Q: What surface of the target does the binder cover?

A: The target is a DUF2087 domain-containing protein from Streptomyces, possibly just one domain of it. The binder, a nanobody, covers a largely nonpolar patch formed by two helices, bordered by loops and charged side chains. All the structures and outcomes here are computed, and none comes from an experiment.

Q: These are the starting sequences, each numbered sequentially rather than by an antibody scheme.

Target: MLWRFSEGEGEMTEKPLTHKQALAAVIQALGGTWDTERAVLALRVAGYRPADDEAAGKEARRNLRELAQDGVIVRPDPDQAVYRPA

Starting binder: QVQLQESGGGLVQPGGSLRLSCIASGRGFSRYSVGWFRQVPGKERTFVSGIPASDDSAYYVNSVKGRFTISRDRAKNTVYLQMNSLKPEDTAVYYCAAFRIQLGQVYWGQGTQVTVSS

Predicted complex (target, then binder):
């Protein structure tokens, strides 16, 4: 028996997450306290490979900052770049 | 759904070695990234080492680089953590986790105690 998605053929494949979306998902899934090192490592283990180590850190810092601005995570101490789920 | 079981923990002297195993049962384990985490009482679980689903690239927190080695045997649905040059600060309960973040799925093992003491 053949079946199809009613809303389009592309619904059978999952759209890849952006690095920012993937970071949000891993923070939600694992919880706890997050810094740049943890974010870089978690994304790498999840299969999100950056161009190089320096770029990985810069990208992770930017994404953490943006997720905090979006209200997805919080930065409890403004003097430390450490975050946790909202 | 994946079920995980850790083994290989124990009491060891500083400088000693242990090999942890994370054996998986259930469908689709090859599609999961696997990580080792550790937890000291009263603290959060922290990342130790991980290996992505897509290949056997190994990642480590700086404090264990050069001492710990993660590897995967896909035929046995097993991930290993070889721990050499163990230090008292490595004392913790070690957990393996299998995860696919695109699906929001995380499965944890029960943990195995590693104690490094004279």
């Amino acid at each position: 028996m053949l079946w199809r998605f009613s809303e389009g053929e592309g619904e059978m494949t999952e759209k890849p997450l952006t690095h920012k979306q993937a970071l949000a998902a891993v923070i939600q899934a694992l919880g706890g306290t997050w810094d740049t090192e943890r974010a870089v490592l978690a994304l790498r283990v999840a299969g999100y490979r950056p161009a190089d180590d320096e770029a990985a850190g810069k990208e992770a810092r930017r994404n953490l900052r943006e997720l905090a601005q979006d209200g997805v995570i919080v930065r409890p101490d403004p003097d430390q770049a450490v975050y946790r789920p909202a | 759904q994946v079920q995980l079981q850790e083994s290989g923990g124990g009491l060891v002297q500083p400088g000693g070695s242990l090999r942890l195993s994370c054996i998986a049962s259930g469908r689709g384990f090859s599609r999961y990234s696997v990580g080792w985490f550790r937890q000291v009482p009263g603290k959060e679980r922290t990342f130790v080492s991980g290996i992505p689903a897509s290949d056997d690239s190994a990642y480590y927190v700086n404090s264990v680089k050069g001492r710990f080695t993660i590897s995967r045997d896909r035929a046995k649905n097993t991930v290993y953590l070889q721990m050499n040059s163990l230090k008292p600060e490595d004392t913790a309960v070690y957990y393996c986790a299998a995860f696919r973040i695109q699906l929001g799925q995380v499965y944890w093992g029960q943990g195995t105690q590693v104690t490094v003491s004279s």

How do they meet?

A: The binder's S33, F47, P52, Y59 and F99 gather around target V45, while its F37, V106 and W108 rest against target L30. Each variant is compared with the working design, the best so far, which begins as this starting binder.

Q: Is S33E, in CDR1, a gain or a loss for binding?

A: A large predicted loss. Binder S33 lies against target V45 and hydrogen-bonds to its backbone. With glutamate, no reliable bound structure emerges. A longer, charged side chain probably fits poorly where a small hydroxyl meets the helix.

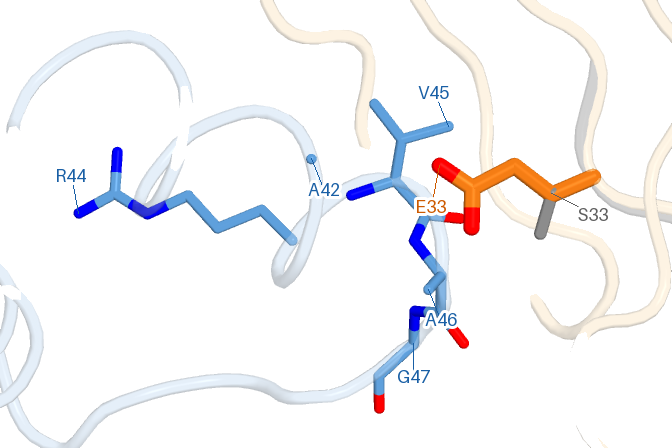
S33E is overlaid on the earlier design's pose near target R44, V45 and A46, with the old side chain gray, the new one orange and target residues blue. Dashes in these pictures mark polar contacts in a single prediction; the description keeps to bonds found in a majority of the models.

Q: Compare G50D, in CDR2, with the working design: which binds more tightly?

A: The working design, by a wide predicted margin. Binder G50 only grazes target V45, and the aspartate variant cannot be placed on the target with confidence. The likely cost is burying a charge against nonpolar side chains.

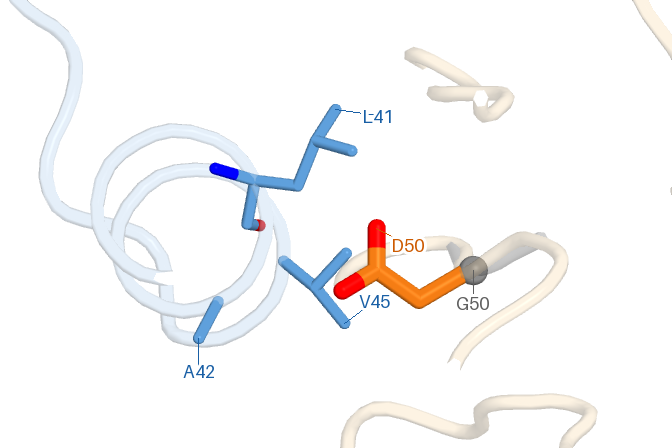
G50D is overlaid on the earlier design's pose beside target L41, A42 and V45.

Q: How does F99M, in CDR3, affect the binder?

A: It is predicted to outperform the working design and takes its place. The phenylalanine presses on target V45, whereas methionine only brushes V45 and L30. Lighter contact does not explain a gain, though a flexible nonpolar chain may fit more easily than a rigid ring.

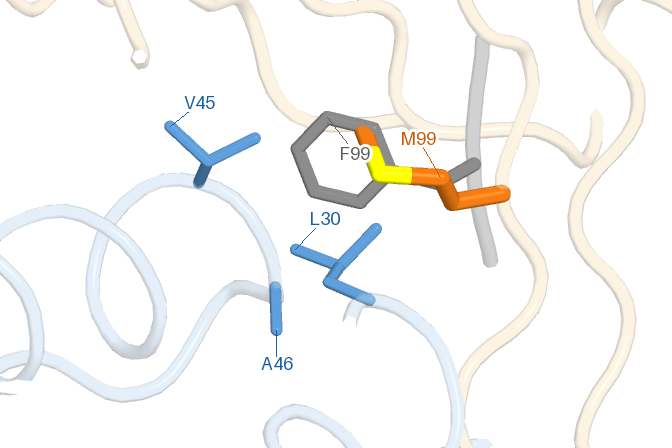
F99M is shown with target L30, V45 and A46.

Q: Does G50P make the association less stable?

A: No, the modelled association becomes more stable, and P50 joins M99 in the working design. Where glycine hardly reaches target V45, proline sits against both L41 and V45, plausibly filling a gap with uncharged carbon. Binder E44 gains contact with target T33 and a salt bridge to R38, and binder F47 reaches target L30, although binder P52 and Y59 leave V45.

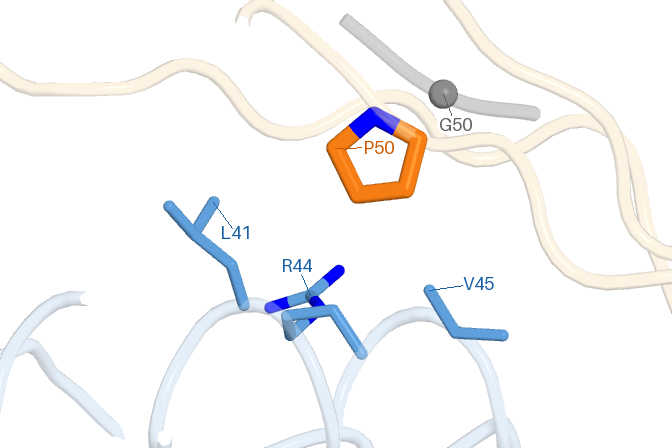
G50P is shown with target L41, R44 and V45.

Q: Assume P52Y is introduced in CDR2. Is binding predicted to drop?

A: Yes, it is predicted to drop sharply. Either residue touches target G47, but in the variant binder Y59 loses its contacts with target V40 and L41 and its hydrogen bond to D53. The bulky ring, or the loss of proline's rigidity, may shift the loop.

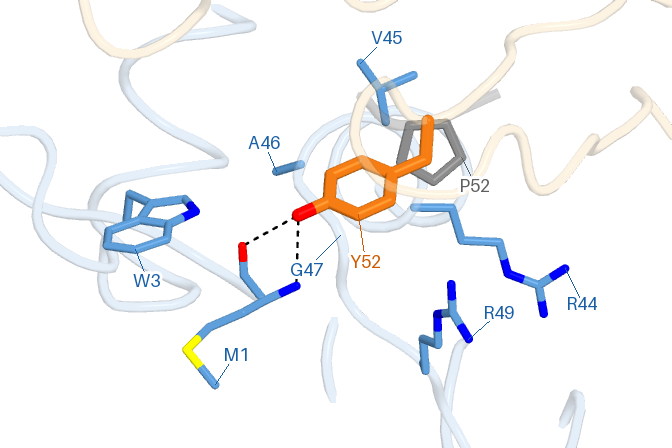
P52Y is shown near target V45, A46, G47 and R49.

Q: Is G104A, in CDR3, a gain or a loss?

A: A predicted gain, so the working design now carries P50, M99 and A104. Glycine scarcely meets target A29, while alanine nestles against A25 and Q28. The added methyl group seems to supply a close fit to this helix, and may also steady the loop.

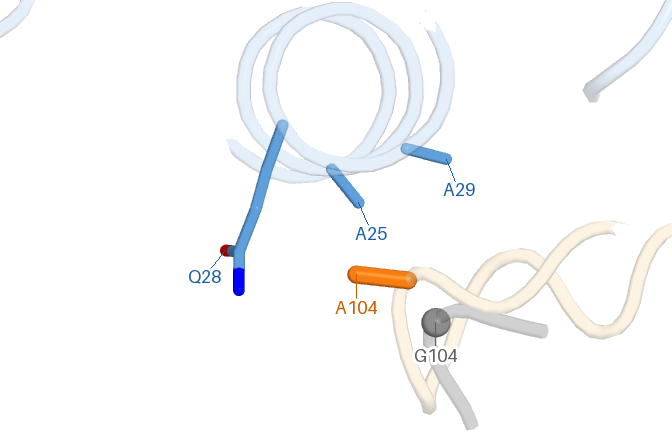
G104A is shown with target A25, Q28 and A29.

Q: Which binds more tightly, the P50G variant or the working design?

A: The working design is predicted to bind far more tightly. Restoring glycine gives up proline's packing on target L41 and V45. Binder E44 loses its packing on target T33 and its bridge to R38, and binder F47 leaves L30, though binder Y59 regains V45. This reversal supports proline's value with A104 present too.

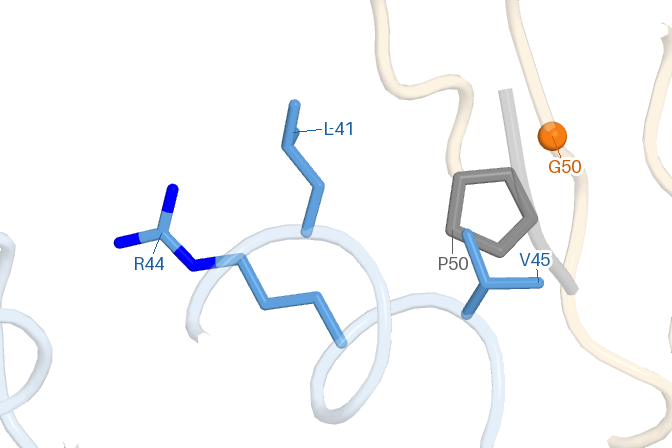
P50G is shown with target L41, R44 and V45.

Q: How does Q105I, in CDR3, affect the binder?

A: It is predicted to match the working design, which stays as it is. Glutamine and isoleucine both merely skim target A29, so the extra nonpolar surface apparently has little to cover.

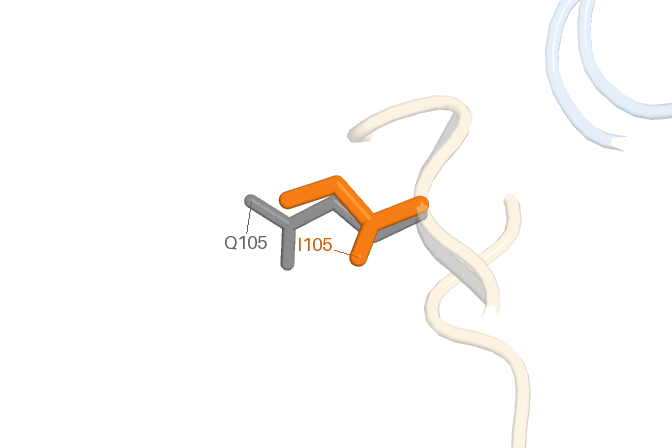
Q105I is shown, with no target residue near enough to be drawn.

Q: Does I101F, in CDR3, make the association less stable?

A: Yes, it is computed to be less stable. Isoleucine fits among target V26, V45 and A46. Phenylalanine keeps V26 and V45 but trades A46 for A25 and A29, and binder A104 loses its hold on target A25 and Q28. The larger ring appears to displace a useful neighbor.

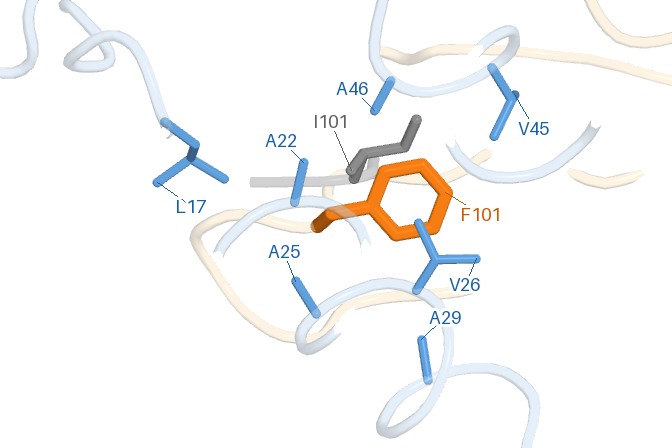
I101F is shown with target A25, V26, A29, V45 and A46.

Q: Assume D55L is introduced in CDR2. Is binding predicted to drop?

A: Yes, a steep fall is predicted. Binder D55 forms a salt bridge with target R49, and leucine can only lean on that arginine. Binder I101 also exchanges contact with target V45 for L17. Nonpolar contact seems a poor substitute for this charge pair.

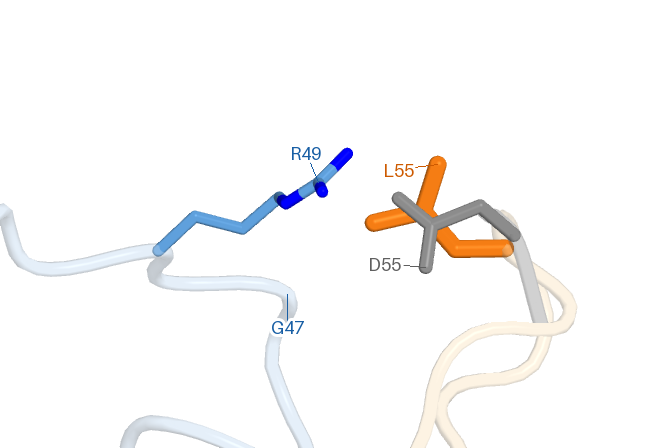
D55L is shown with target G47 and R49.

Q: Is A53Q, in the binder's CDR2, a gain or a loss?

A: Neither; the prediction is a wash, and alanine stays. Both side chains make only glancing contact with target V45. A salt bridge between binder R100 and target E14 disappears without evident cost, suggesting that it is dispensable.

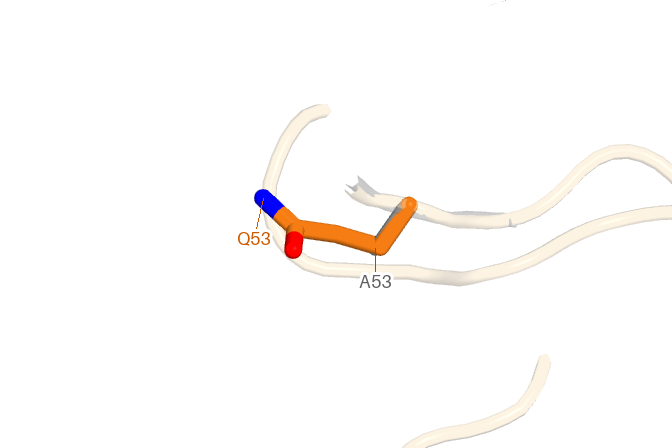
A53Q is shown, with no target residue within drawing range.

Q: Compare Y59A, in CDR2, with the working design: which binds more tightly?

A: They look equivalent in the predictions, so tyrosine is kept. It lies on target V40, L41 and R44 and hydrogen-bonds to target D53, while alanine retains only R44. However, binder S57 now hydrogen-bonds to target R44 and R49 and rests against R49, which may compensate.

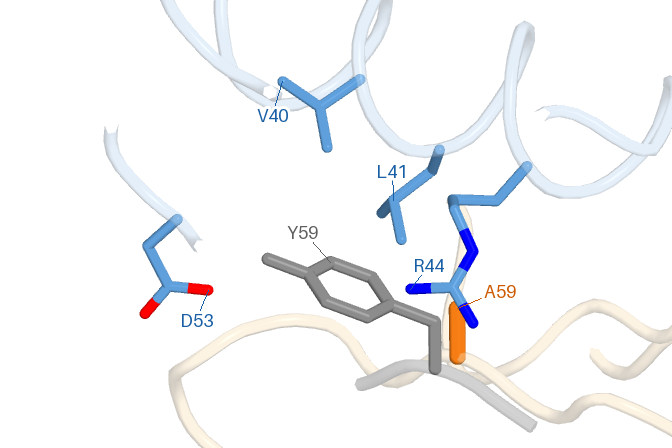
Y59A is shown with target V40, L41, R44 and D53.

Q: How does V106R, in CDR3, affect the binder?

A: It is predicted to underperform the working design. Valine covers target A29 and L30, whereas arginine offers just a hydrogen bond to the A29 backbone. That bond probably cannot repay the lost nonpolar packing.

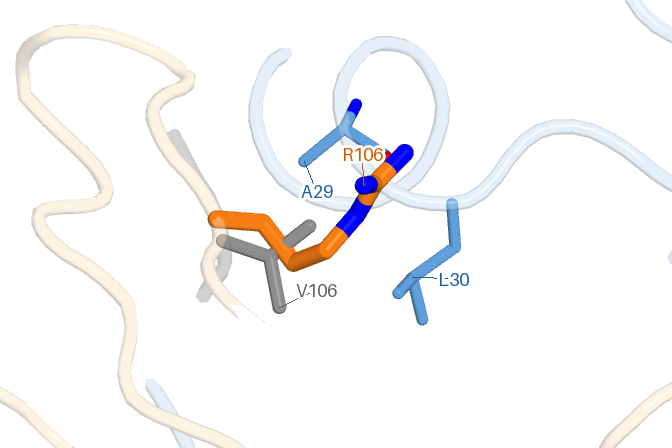
V106R is shown with target A29 and L30.

Q: Does A53T in the binder make the association less stable?

A: Yes, much less stable in the model. Alanine just reaches target V45, and threonine has no lasting target contact. Elsewhere, binder S33 loses its packing on target V45, binder P52 leaves target G47, and binder N62 loses a hydrogen bond to target E37. Since glutamine is tolerated, size alone is an unlikely cause; threonine's branching next to the backbone may distort the loop.

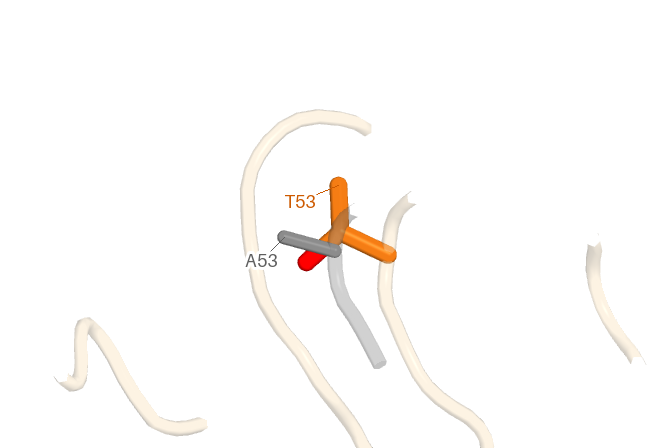
A53T is shown, with no target residue close enough to appear.

Q: Assume I101H is introduced. Is binding predicted to drop?

A: Yes, it is predicted to drop heavily. Isoleucine's fit among target V26, V45 and A46 gives way to no dependable bound arrangement. Taken with phenylalanine, this suggests that rings suit the site poorly, and a polar ring especially so.

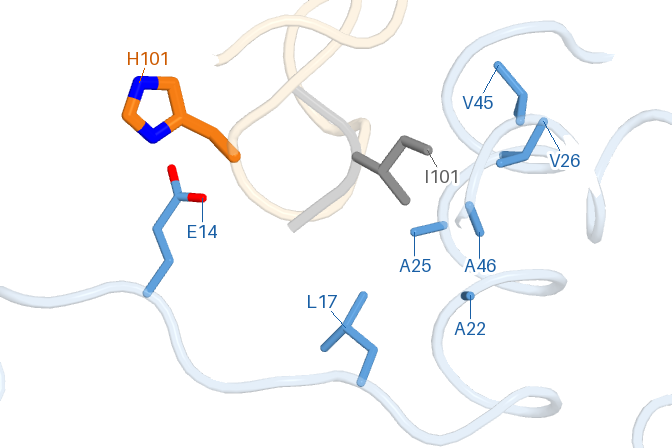
I101H is overlaid on the earlier design's pose near target V26, V45 and A46.

Q: Is I51V, in CDR2, a gain or a loss?

A: Predicted to be neither, so isoleucine remains. Both residues sit at the fringe of target V45, where one carbon less seems to matter little. Binder Y59 loses its hydrogen bond to target D53, and binder V61 its contact with target E37, at no apparent cost.

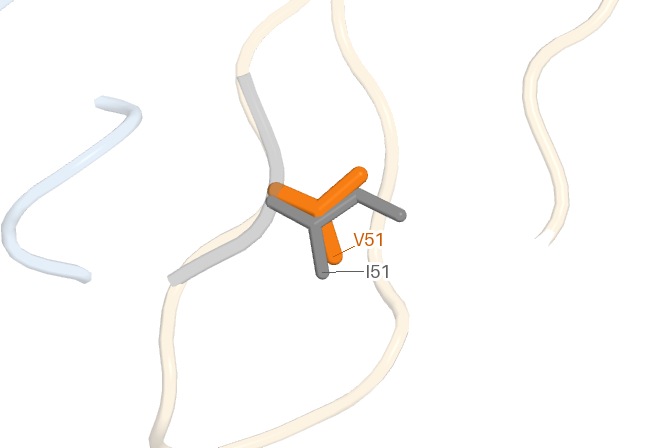
I51V is shown, with no target residue near enough to include.

Q: Which binds more tightly, the A104S variant or the working design?

A: Neither, as computed, and A104 stays. Serine preserves alanine's contacts with target A25 and Q28 and adds a hydrogen bond to the A25 backbone. That bond may only offset the cost of taking the hydroxyl out of water. A small side chain seems to be what counts.

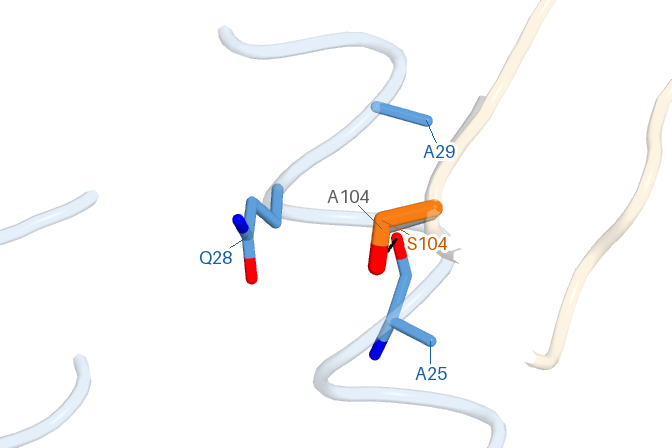
A104S is shown with target A25, Q28 and A29.

Q: How does Y59K affect the binder?

A: It is predicted to fall far behind the working design. Lysine keeps tyrosine's contacts with target L41 and R44, loses V40, and replaces the hydrogen bond to target D53 with a salt bridge. Because alanine is tolerated, losing the ring is not explanation enough. A positive charge beside target R44 and L41 may cost more than the bridge returns.

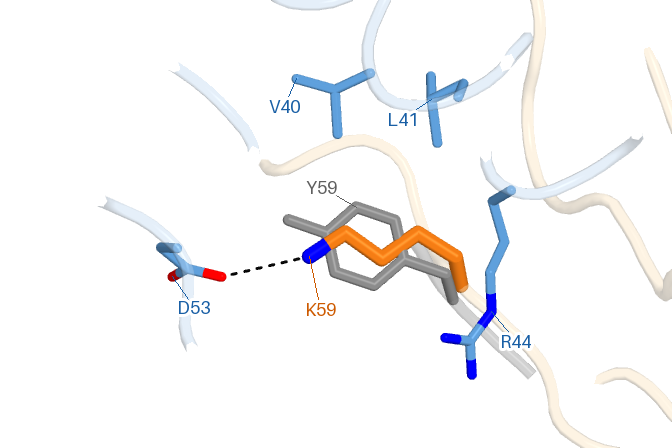
Y59K is shown with target V40, L41, R44 and D53.

Q: Does S57E, in CDR2, make the association less stable?

A: No, predicted stability is about the same, and serine is retained. It hardly meets target R44 and R49, while glutamate forms salt bridges with both and lies against R49. The contacts do not explain the lack of gain, though water may compete for these charges.

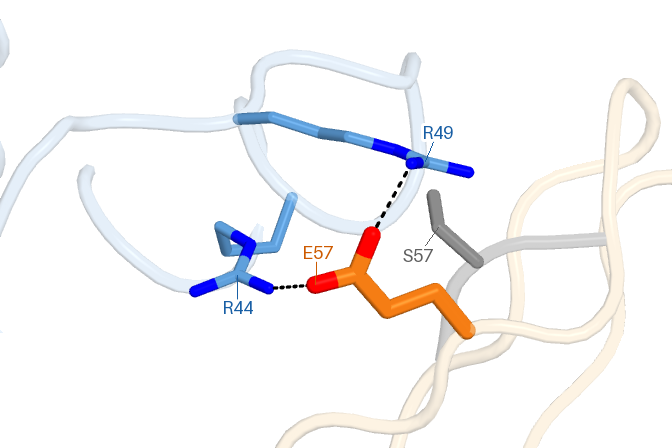
S57E is shown with target R44 and R49.

Q: Which design is best overall?

A: The one carrying F99M, G50P and G104A, which is predicted to bind far better than the starting binder and has a confidently modelled interface.

Final binder: QVQLQESGGGLVQPGGSLRLSCIASGRGFSRYSVGWFRQVPGKERTFVSPIPASDDSAYYVNSVKGRFTISRDRAKNTVYLQMNSLKPEDTAVYYCAAMRIQLAQVYWGQGTQVTVSS

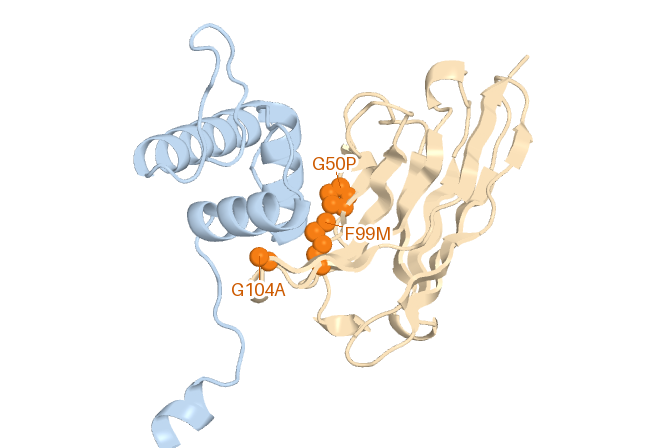
The whole final complex is shown with the target pale blue, the binder pale orange and the side chains that differ from the start as orange spheres.

Q: What does this target want from a binder?

A: The predictions favor a close, mostly nonpolar fit over its two helices. On the binder, that means proline at 50 against target L41 and V45, methionine over phenylalanine at 99, and isoleucine at 101 among target V26, V45 and A46. They also favor alanine or serine at 104 against target A25 and Q28, and valine at 106 over target A29 and L30. Binder F37, F47 and W108 add to this cover, though no variant tests them.

Around that center, the predictions favor keeping binder S33 at the target V45 backbone, binder P52 beside target G47, and binder D55 paired with target R49. Binder positions 51, 57 and 105 tolerate the replacements tried, 53 accepts alanine or glutamine, and 59 accepts tyrosine or alanine.

They argue against glutamate at 33, aspartate or glycine at 50, lysine at 59 and arginine at 106, as well as aromatic rings at 52 or 101, threonine at 53 and leucine at 55. An added salt bridge or hydrogen bond does not by itself bring a predicted gain on this surface.